Mutants of a helical minibinder against a RusA endonuclease

The target is a RusA family crossover junction endodeoxyribonuclease from Bacillota: MIKIIVPGVPVGQGRPRFARNGRFVSTYDPPKSRAYKQSVAIYARGAMGQRMPTEKAVRCRLYIYRQIPKSDSKRRHMLKATGKIRATIKPDVDNVYKAVTDACTHIVWHDDNQIVEAHIYKQYSDRPRVVLEVEELEDGK

The starting binder has 63 residues: GKEEYLRKYNYYMKRFKKLRKETEKVYAGDSEKDEELQPLKRSLKKGKRAYLSYLEKKYLEEQ

The two are predicted to dock like this:
């Protein structure tokens, strides 16, 4: 089991931007997505240590923790902290998943096609962060 | 080259400082003995070391 914690406000993959250099068009990430992916990569590399990227199929669990607004009443804070009010706010879970898994490529795995199962959760917390759990799977003999 | 190395080095050093500060802020609160904080600070230090080593190899290695 590999566990990667990335503290800070979760950021989703933004829509790629286009740049024209004469007749050529290139794509690049918006600055916020790019910076977040760098953060993910740094913590992923730290969590891997000396381990090489896995060549195995993996199961991922991604926990997305969104900050409970400090301005909330005590009642609303408690409802969010206990999951009675769910985090139906941006970023979307699929966008965060894409940013996180893209940033882990060539660090945790070689290609995100190695992810054969993914479970993604978004909830409120007083500790904004993402937690990625990566379980290597063995093939049958 | 050296110019690219220095630019990347300076950029990432600022990033590492911000990440460390944000990590401490997220876990600043009720306990200095938070079970997640210390391993995470160690992971950040290891990630910093690995990335700076990568920058040296990529932009300073000329032979």
């Amino acid at each position: 089991m590999i566990k990667i914690i990335v503290p800070g406000v979760p950021v989703g993959q933004g829509r790629p931007r286009f740049a024209r250099n004469g007749r050529f068009v290139s794509t690049y990430d918006p600055p916020k997505s790019r910076a977040y992916k760098q953060s993910v990569a740094i913590y992923a590399r730290g969590a891997m240590g000396q381990r090489m990227p896995t060549e195995k199929a993996v199961r991922c669990r991604l926990y997305i923790y969104r900050q409970i607004p400090k301005s909330d009443s005590k009642r609303r804070h408690m409802l969010k902290a206990t999951g009675k009010i769910r985090a139906t706010i941006k970023p979307d879970v699929d966008n965060v998943y894409k940013a996180v898994t893209d940033a882990c490529t060539h660090i945790v795995w070689h290609d995100d096609n190695q992810i054969v199962e993914a479970h993604i959760y978004k909830q409120y917390s007083d500790r904004p962060r993402v937690v990625l759990e990566v379980e290597e799977l063995e093939d049958g003999k | 080259g050296k110019e690219e190395y220095l630019r990347k080095y300076n950029y990432y050093m600022k990033r590492f400082k911000k990440l460390r500060k944000e990590t401490e802020k997220v876990y600043a609160g009720d306990s200095e003995k938070d079970e997640e904080l210390q391993p995470l600070k160690r992971s950040l230090k290891k990630g910093k070391r690995a990335y700076l080593s990568y920058l040296e190899k990529k932009y300073l290695e000329e032979q």

The site spans a target helix, from Ala35 to Gly47, and neighbouring strands and loops carrying Ile5, Pro7, Gly8, Arg127, Pro128 and Arg129. The binder lays two helices across it. All structures and binding outcomes here are predictions, with no affinity measurements behind them. Each mutant is made from and compared with the working design, the best so far.

D34Q changes a binder loop aspartate that only grazes target Arg127. Predicted affinity decreases sharply, and no reliable complex emerges. Losing a negative charge near the arginine may matter more than the slight contact suggests.

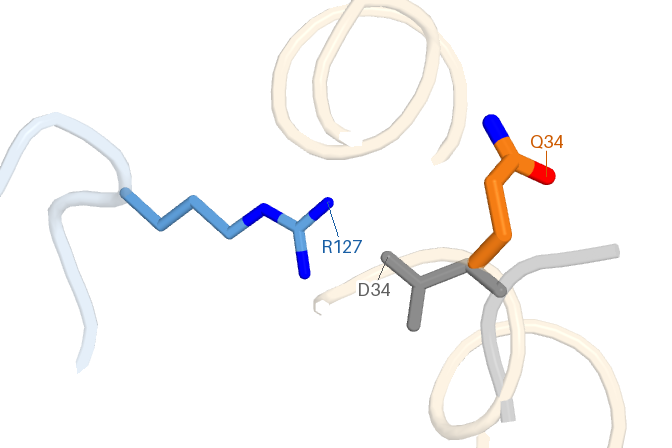
D34Q overlaid on the earlier pose near target Arg127, with the old side chain gray, the new one orange and target residues blue. The close-ups each come from a single predicted structure, whose polar contacts are dashed; a bond that most other predictions lack is treated as absent in the text.

E22P + E36D alters binder Glu22, which rests against target Gly8 from helix 1, and Glu36, which just reaches target Arg129 from helix 2. The mutant ranks far lower and cannot be placed with confidence. Proline probably disrupts helix 1, although the shorter acid at position 36 may contribute.

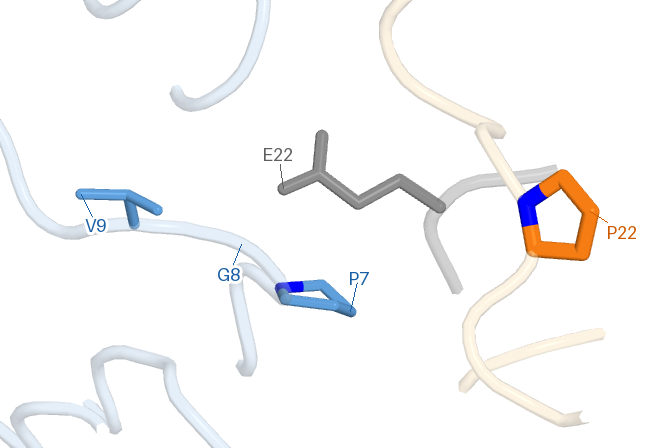
E22P overlaid on the earlier pose beside target Pro7, Gly8 and Val9.

A50L enlarges a helix 2 alanine that brushes target Arg45. Predicted affinity is about the same, so the mutation is not kept. The leucine lies against target Arg45 and Gly49, but this added contact brings no evident benefit.

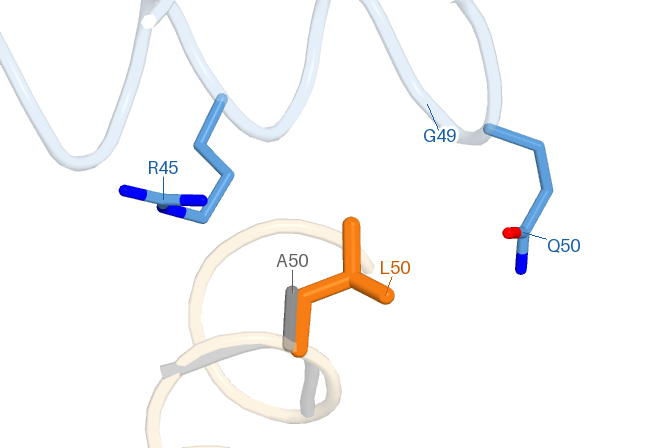
A50L with target Arg45, Gly49 and Gln50.

K46N replaces a helix 2 lysine in marginal contact with target Gly46. The mutation is predicted to be harmless, but offers no gain and is not carried forward. Asparagine makes the same faint contact, suggesting that this design depends little on the lysine.

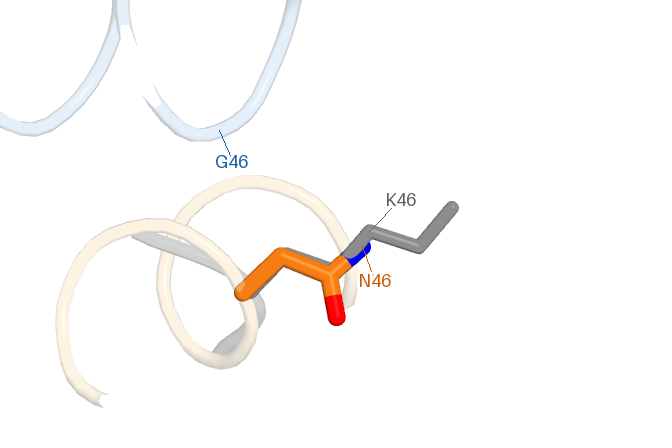
K46N beside target Gly46.

Y11H + T23F changes two helix 1 residues. Binder Tyr11 lies against target Gln38 and hydrogen-bonds to it, while binder Thr23 touches target Pro7 and hydrogen-bonds to target Tyr43. Predicted affinity is much lower, with no dependable binding geometry. Phenylalanine lacks the threonine hydroxyl and may crowd the site, and histidine may not reach Gln38; the effects cannot be separated.

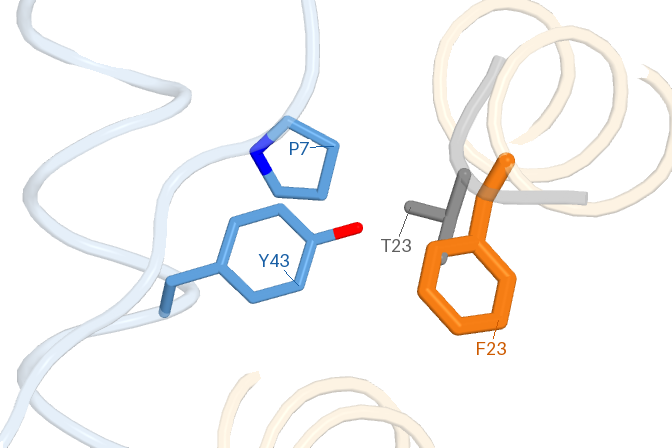
T23F overlaid on the earlier pose with target Pro7 and Tyr43.

G47F adds a ring where a helix 2 glycine sits close to target Ile42, Arg45 and Gly46, hardly touching them. The mutant is predicted to bind far more weakly, and its placement is uncertain. The binder and target helices probably approach too closely here to admit a large side chain.

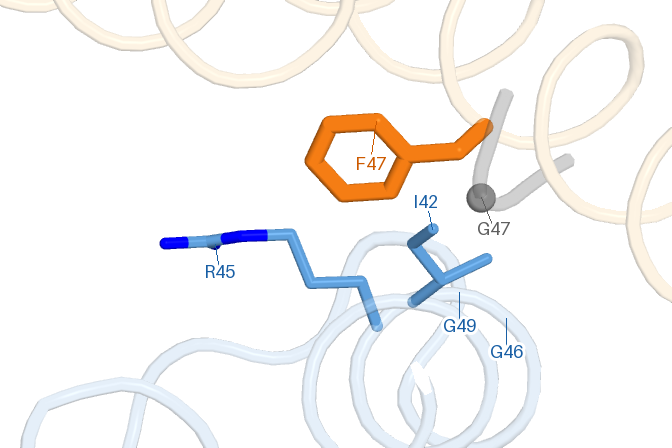
G47F with target Ile42, Arg45, Gly46 and Gly49.

R15T shortens a helix 1 arginine that hydrogen-bonds to target Ser39 and the backbone of target Ala35. Predicted affinity decreases, and the complex is poorly defined. Threonine is likely too short to reach those partners.

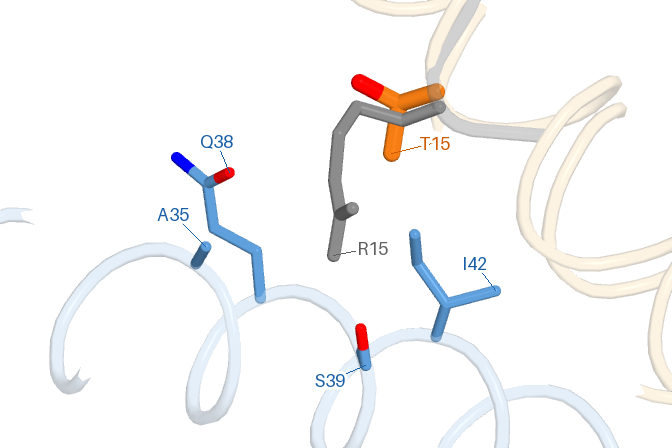
R15T with target Ala35, Gln38, Ser39 and Ile42.

V26E puts an acid in place of a helix 1 valine nestled against target Pro7, Arg127 and Pro128. It ranks lower, without a trustworthy pose. Despite the nearby arginine, the proline rings seem to favor a compact, nonpolar neighbour.

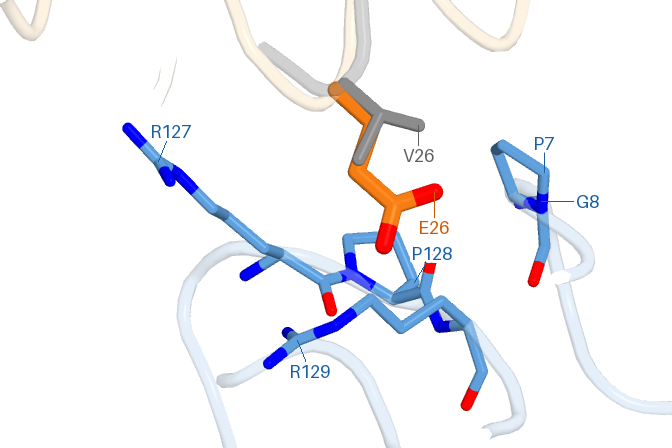
V26E overlaid on the earlier pose near target Pro7, Arg127 and Pro128.

L19Y + E22Y places two tyrosines on helix 1. Binder Leu19 sits among target Ser39, Ile42 and Tyr43, and binder Glu22 meets target Gly8. Predicted affinity decreases greatly, leaving no credible arrangement to inspect. Crowding at the enclosed leucine position is plausible, but neither mutation is tested alone.

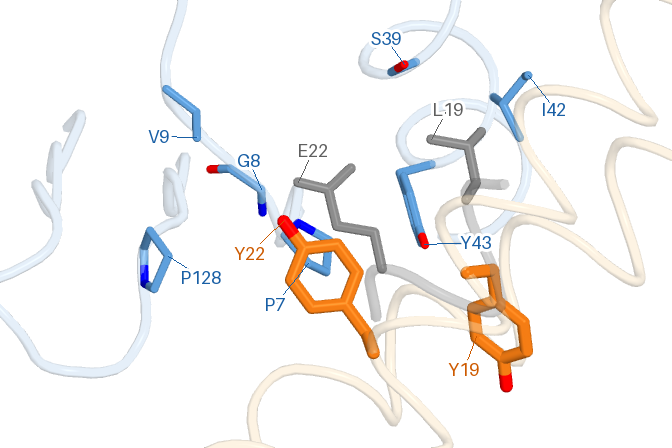
L19Y + E22Y overlaid on the earlier pose near target Gly8, Ser39, Ile42 and Tyr43.

Y11F + G47N removes the binder hydroxyl bonded to target Gln38 and replaces the glycine facing target Ile42, Arg45 and Gly46. The pair is predicted to be very harmful, and the binding mode is unresolved. As with G47F, position 47 may lack room, though the lost hydrogen bond could also be responsible.

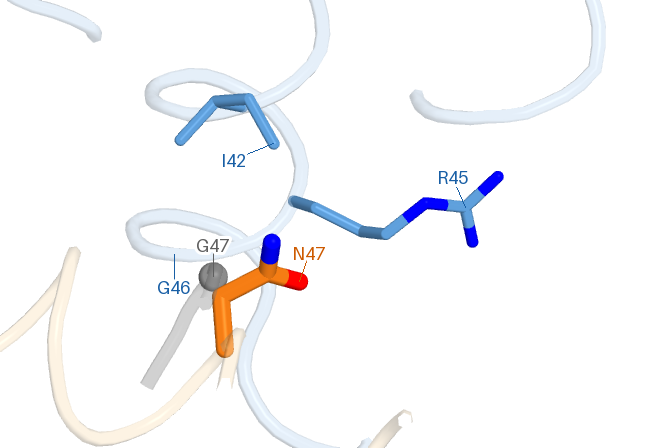
G47N with target Ile42, Arg45 and Gly46.

L40Y changes the helix 2 leucine seated on target Ile5, Pro7 and Tyr43. The mutant ranks far lower and finds no convincing fit. This hydrophobic patch probably suits leucine better than a longer, rigid ring with a polar tip.

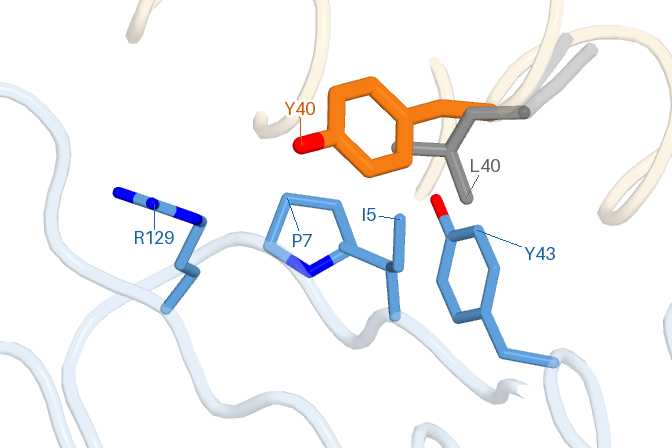
L40Y with target Ile5, Pro7, Tyr43 and Arg129.

T23K + Y27E introduces charges on helix 1, replacing the threonine that contacts target Pro7 and Tyr43 and the tyrosine lying against target Arg127. Predicted affinity is far lower, and the new contacts cannot be assigned reliably. Lysine may fit poorly in the threonine's space, while glutamate gives up an aromatic surface.

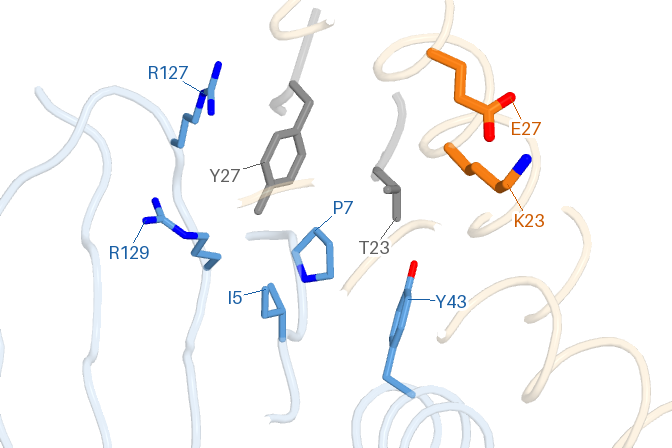
T23K + Y27E overlaid on the earlier pose near target Pro7, Tyr43 and Arg127.

Y27Q changes only that tyrosine beside target Arg127, this time to a neutral amide. Predicted affinity decreases steeply, with no well-defined complex. The ring itself probably matters, since an aromatic face can interact favorably with arginine's flat, positively charged end.

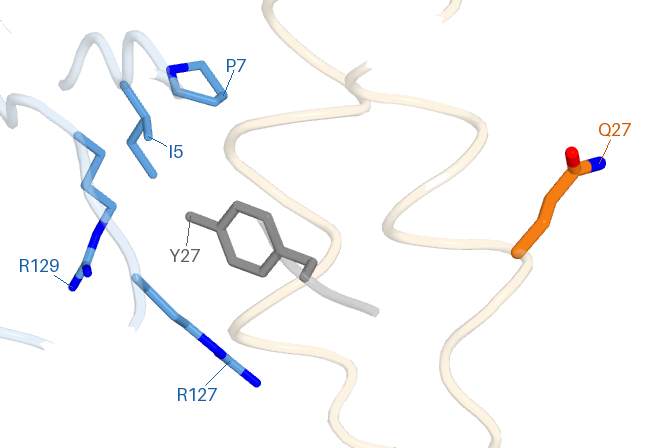
Y27Q overlaid on the earlier pose near target Ile5, Pro7, Arg127 and Arg129.

R15K + P39I swaps the helix 1 arginine bonded to target Ala35 and Ser39, along with a helix 2 proline that has no consistent target contact. The mutant is predicted to bind far more tightly and becomes the working design. Binder Lys15 keeps the hydrogen bonds and also lies along target Gln38 and Ser39, while binder Ile39 meets target Ile5. On helix 2, Glu36, Ser43 and Lys46 gain packing against target Arg129, Tyr43 and Gly46, respectively, although binder Thr23 leaves target Pro7. Removing proline may let helix 2 form and seat better, but neither mutation can be credited alone.

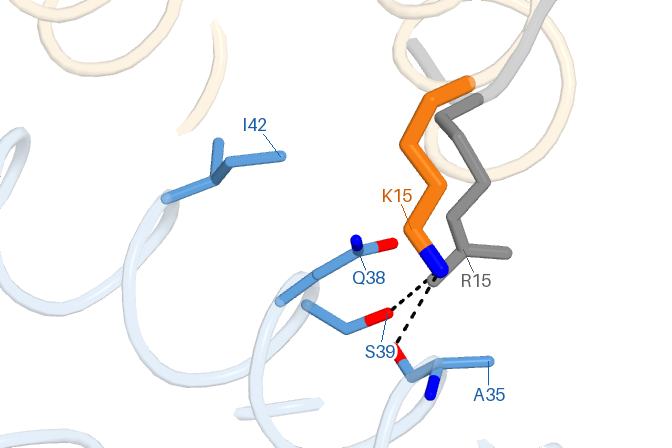
R15K with target Ala35, Gln38, Ser39 and Ile42.

Y27S + Y51F removes the ring against target Arg127 and the hydroxyl of a helix 2 tyrosine with no lasting target contact. It ranks far below the new working design. Binder Ser27 makes no stable contact, and Phe51 only skims target Arg45. Binder Glu22 loses its packing with target Gly8, as does binder Val26 with target Arg127 and Pro128. Binder Lys15 and Ser43 pick up target Ile42 and Gly46, apparently too little to offset a loosened end of helix 1.

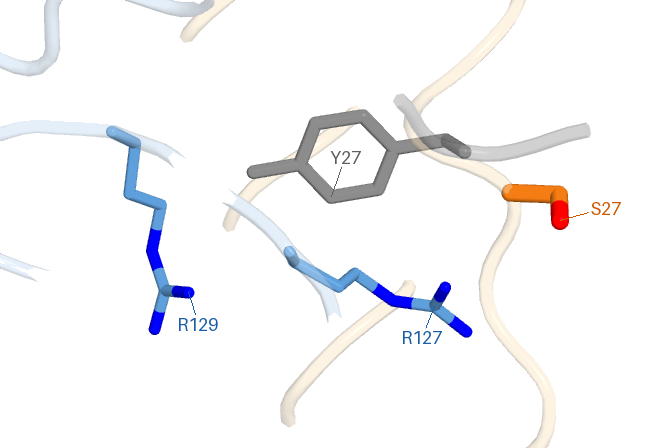
Y27S with target Arg127 and Arg129.

Y27E, now on its own, offers target Arg127 an acid in place of the tyrosine ring. Predicted affinity is much lower. The glutamate finds no steady partner, binder Glu22 and Val26 lose target Gly8 and Pro128, and binder Asp30 loses a salt bridge to Arg127. New packing of binder Ser43 on target Gly46 and binder Tyr51 on target Ala41 and Ile42 does not compensate. Tyr27 seems to hold this region together in a way that opposite charge alone cannot.

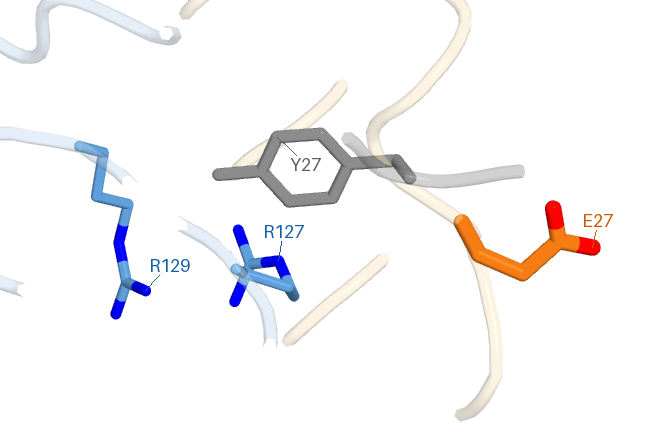
Y27E with target Arg127 and Arg129.

Y12F + E36Q removes a helix 1 hydroxyl bonded to target Gln38 and neutralizes binder Glu36, which in the working design touches target Ile5 and forms salt bridges with target Arg127 and Arg129. The mutant is predicted to bind much more weakly. Binder Phe12 settles against target Ile42, but Gln36 scarcely reaches target Ile5, and binder Lys15 loses its hydrogen bonds and its packing on Gln38. The missing salt bridges are a likely cause, though the disturbance on helix 1 may matter too.

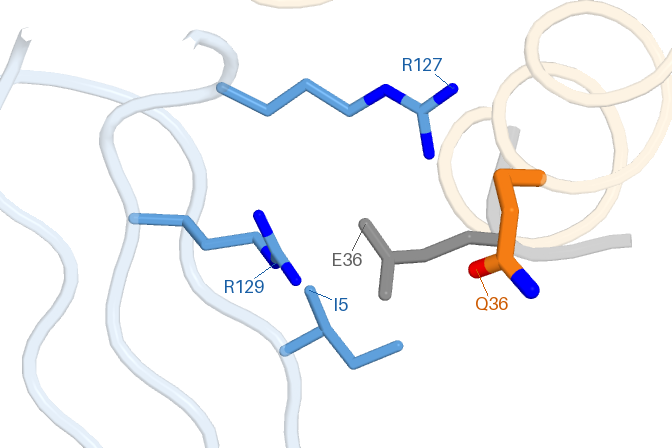
E36Q with target Ile5, Arg127 and Arg129.

A50Y enlarges the helix 2 alanine, which by now rests against target Arg45. Predicted affinity increases, and the mutation is kept. Binder Tyr50 also lies on Arg45, while binder Ser43 and Tyr51 gain contact with target Gly46 and Ile42. Binder Glu36 loses its packing against target Arg129 but retains that salt bridge. An aromatic face may suit Arg45 better than leucine does, although A50L is tested in a different background.

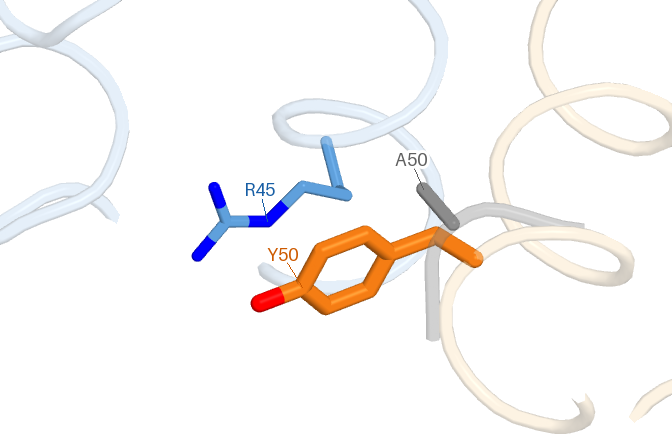
A50Y beside target Arg45.

The best design is R15K + P39I + A50Y, which ranks far higher than the start and has a confidently predicted interface: GKEEYLRKYNYYMKKFKKLRKETEKVYAGDSEKDEELQILKRSLKKGKRYYLSYLEKKYLEEQ

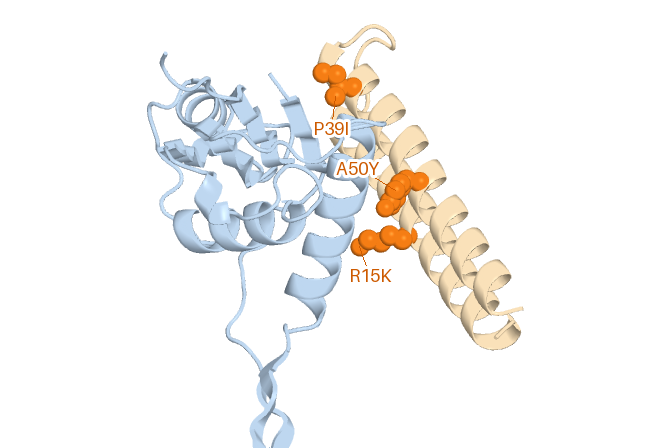
The final complex, with the target pale blue, the binder pale orange and the side chains of R15K + P39I + A50Y as orange spheres.

The predictions favor a closely fitted hydrophobic centre: binder Phe16, Leu19 and Leu44 over target Ile42 and Tyr43, binder Ile39 and Leu40 at target Ile5, and binder Val26 by target Pro128. Around it they favor hydrogen bonds from binder Tyr11 to target Gln38, from binder Thr23 to target Tyr43, and from a long donor at binder position 15 to target Ala35 and Ser39. Several of these preferences rest on modelled contacts or paired mutations alone.

The target's arginines are best met by both rings and acids, each in its place. Binder Tyr27 lies against target Arg127, and binder Tyr50 and Tyr51 against target Arg45. Binder Asp30 and Asp34 pair with Arg127, and binder Glu36 with target Arg129. The predictions argue against trading Tyr27 for a nonaromatic polar residue, neutralizing the acids near these arginines, shortening position 15 to threonine or making position 26 acidic. They also favor avoiding bulky rings at the central leucines, keeping proline out of the contacting helices, and leaving glycine at binder position 47.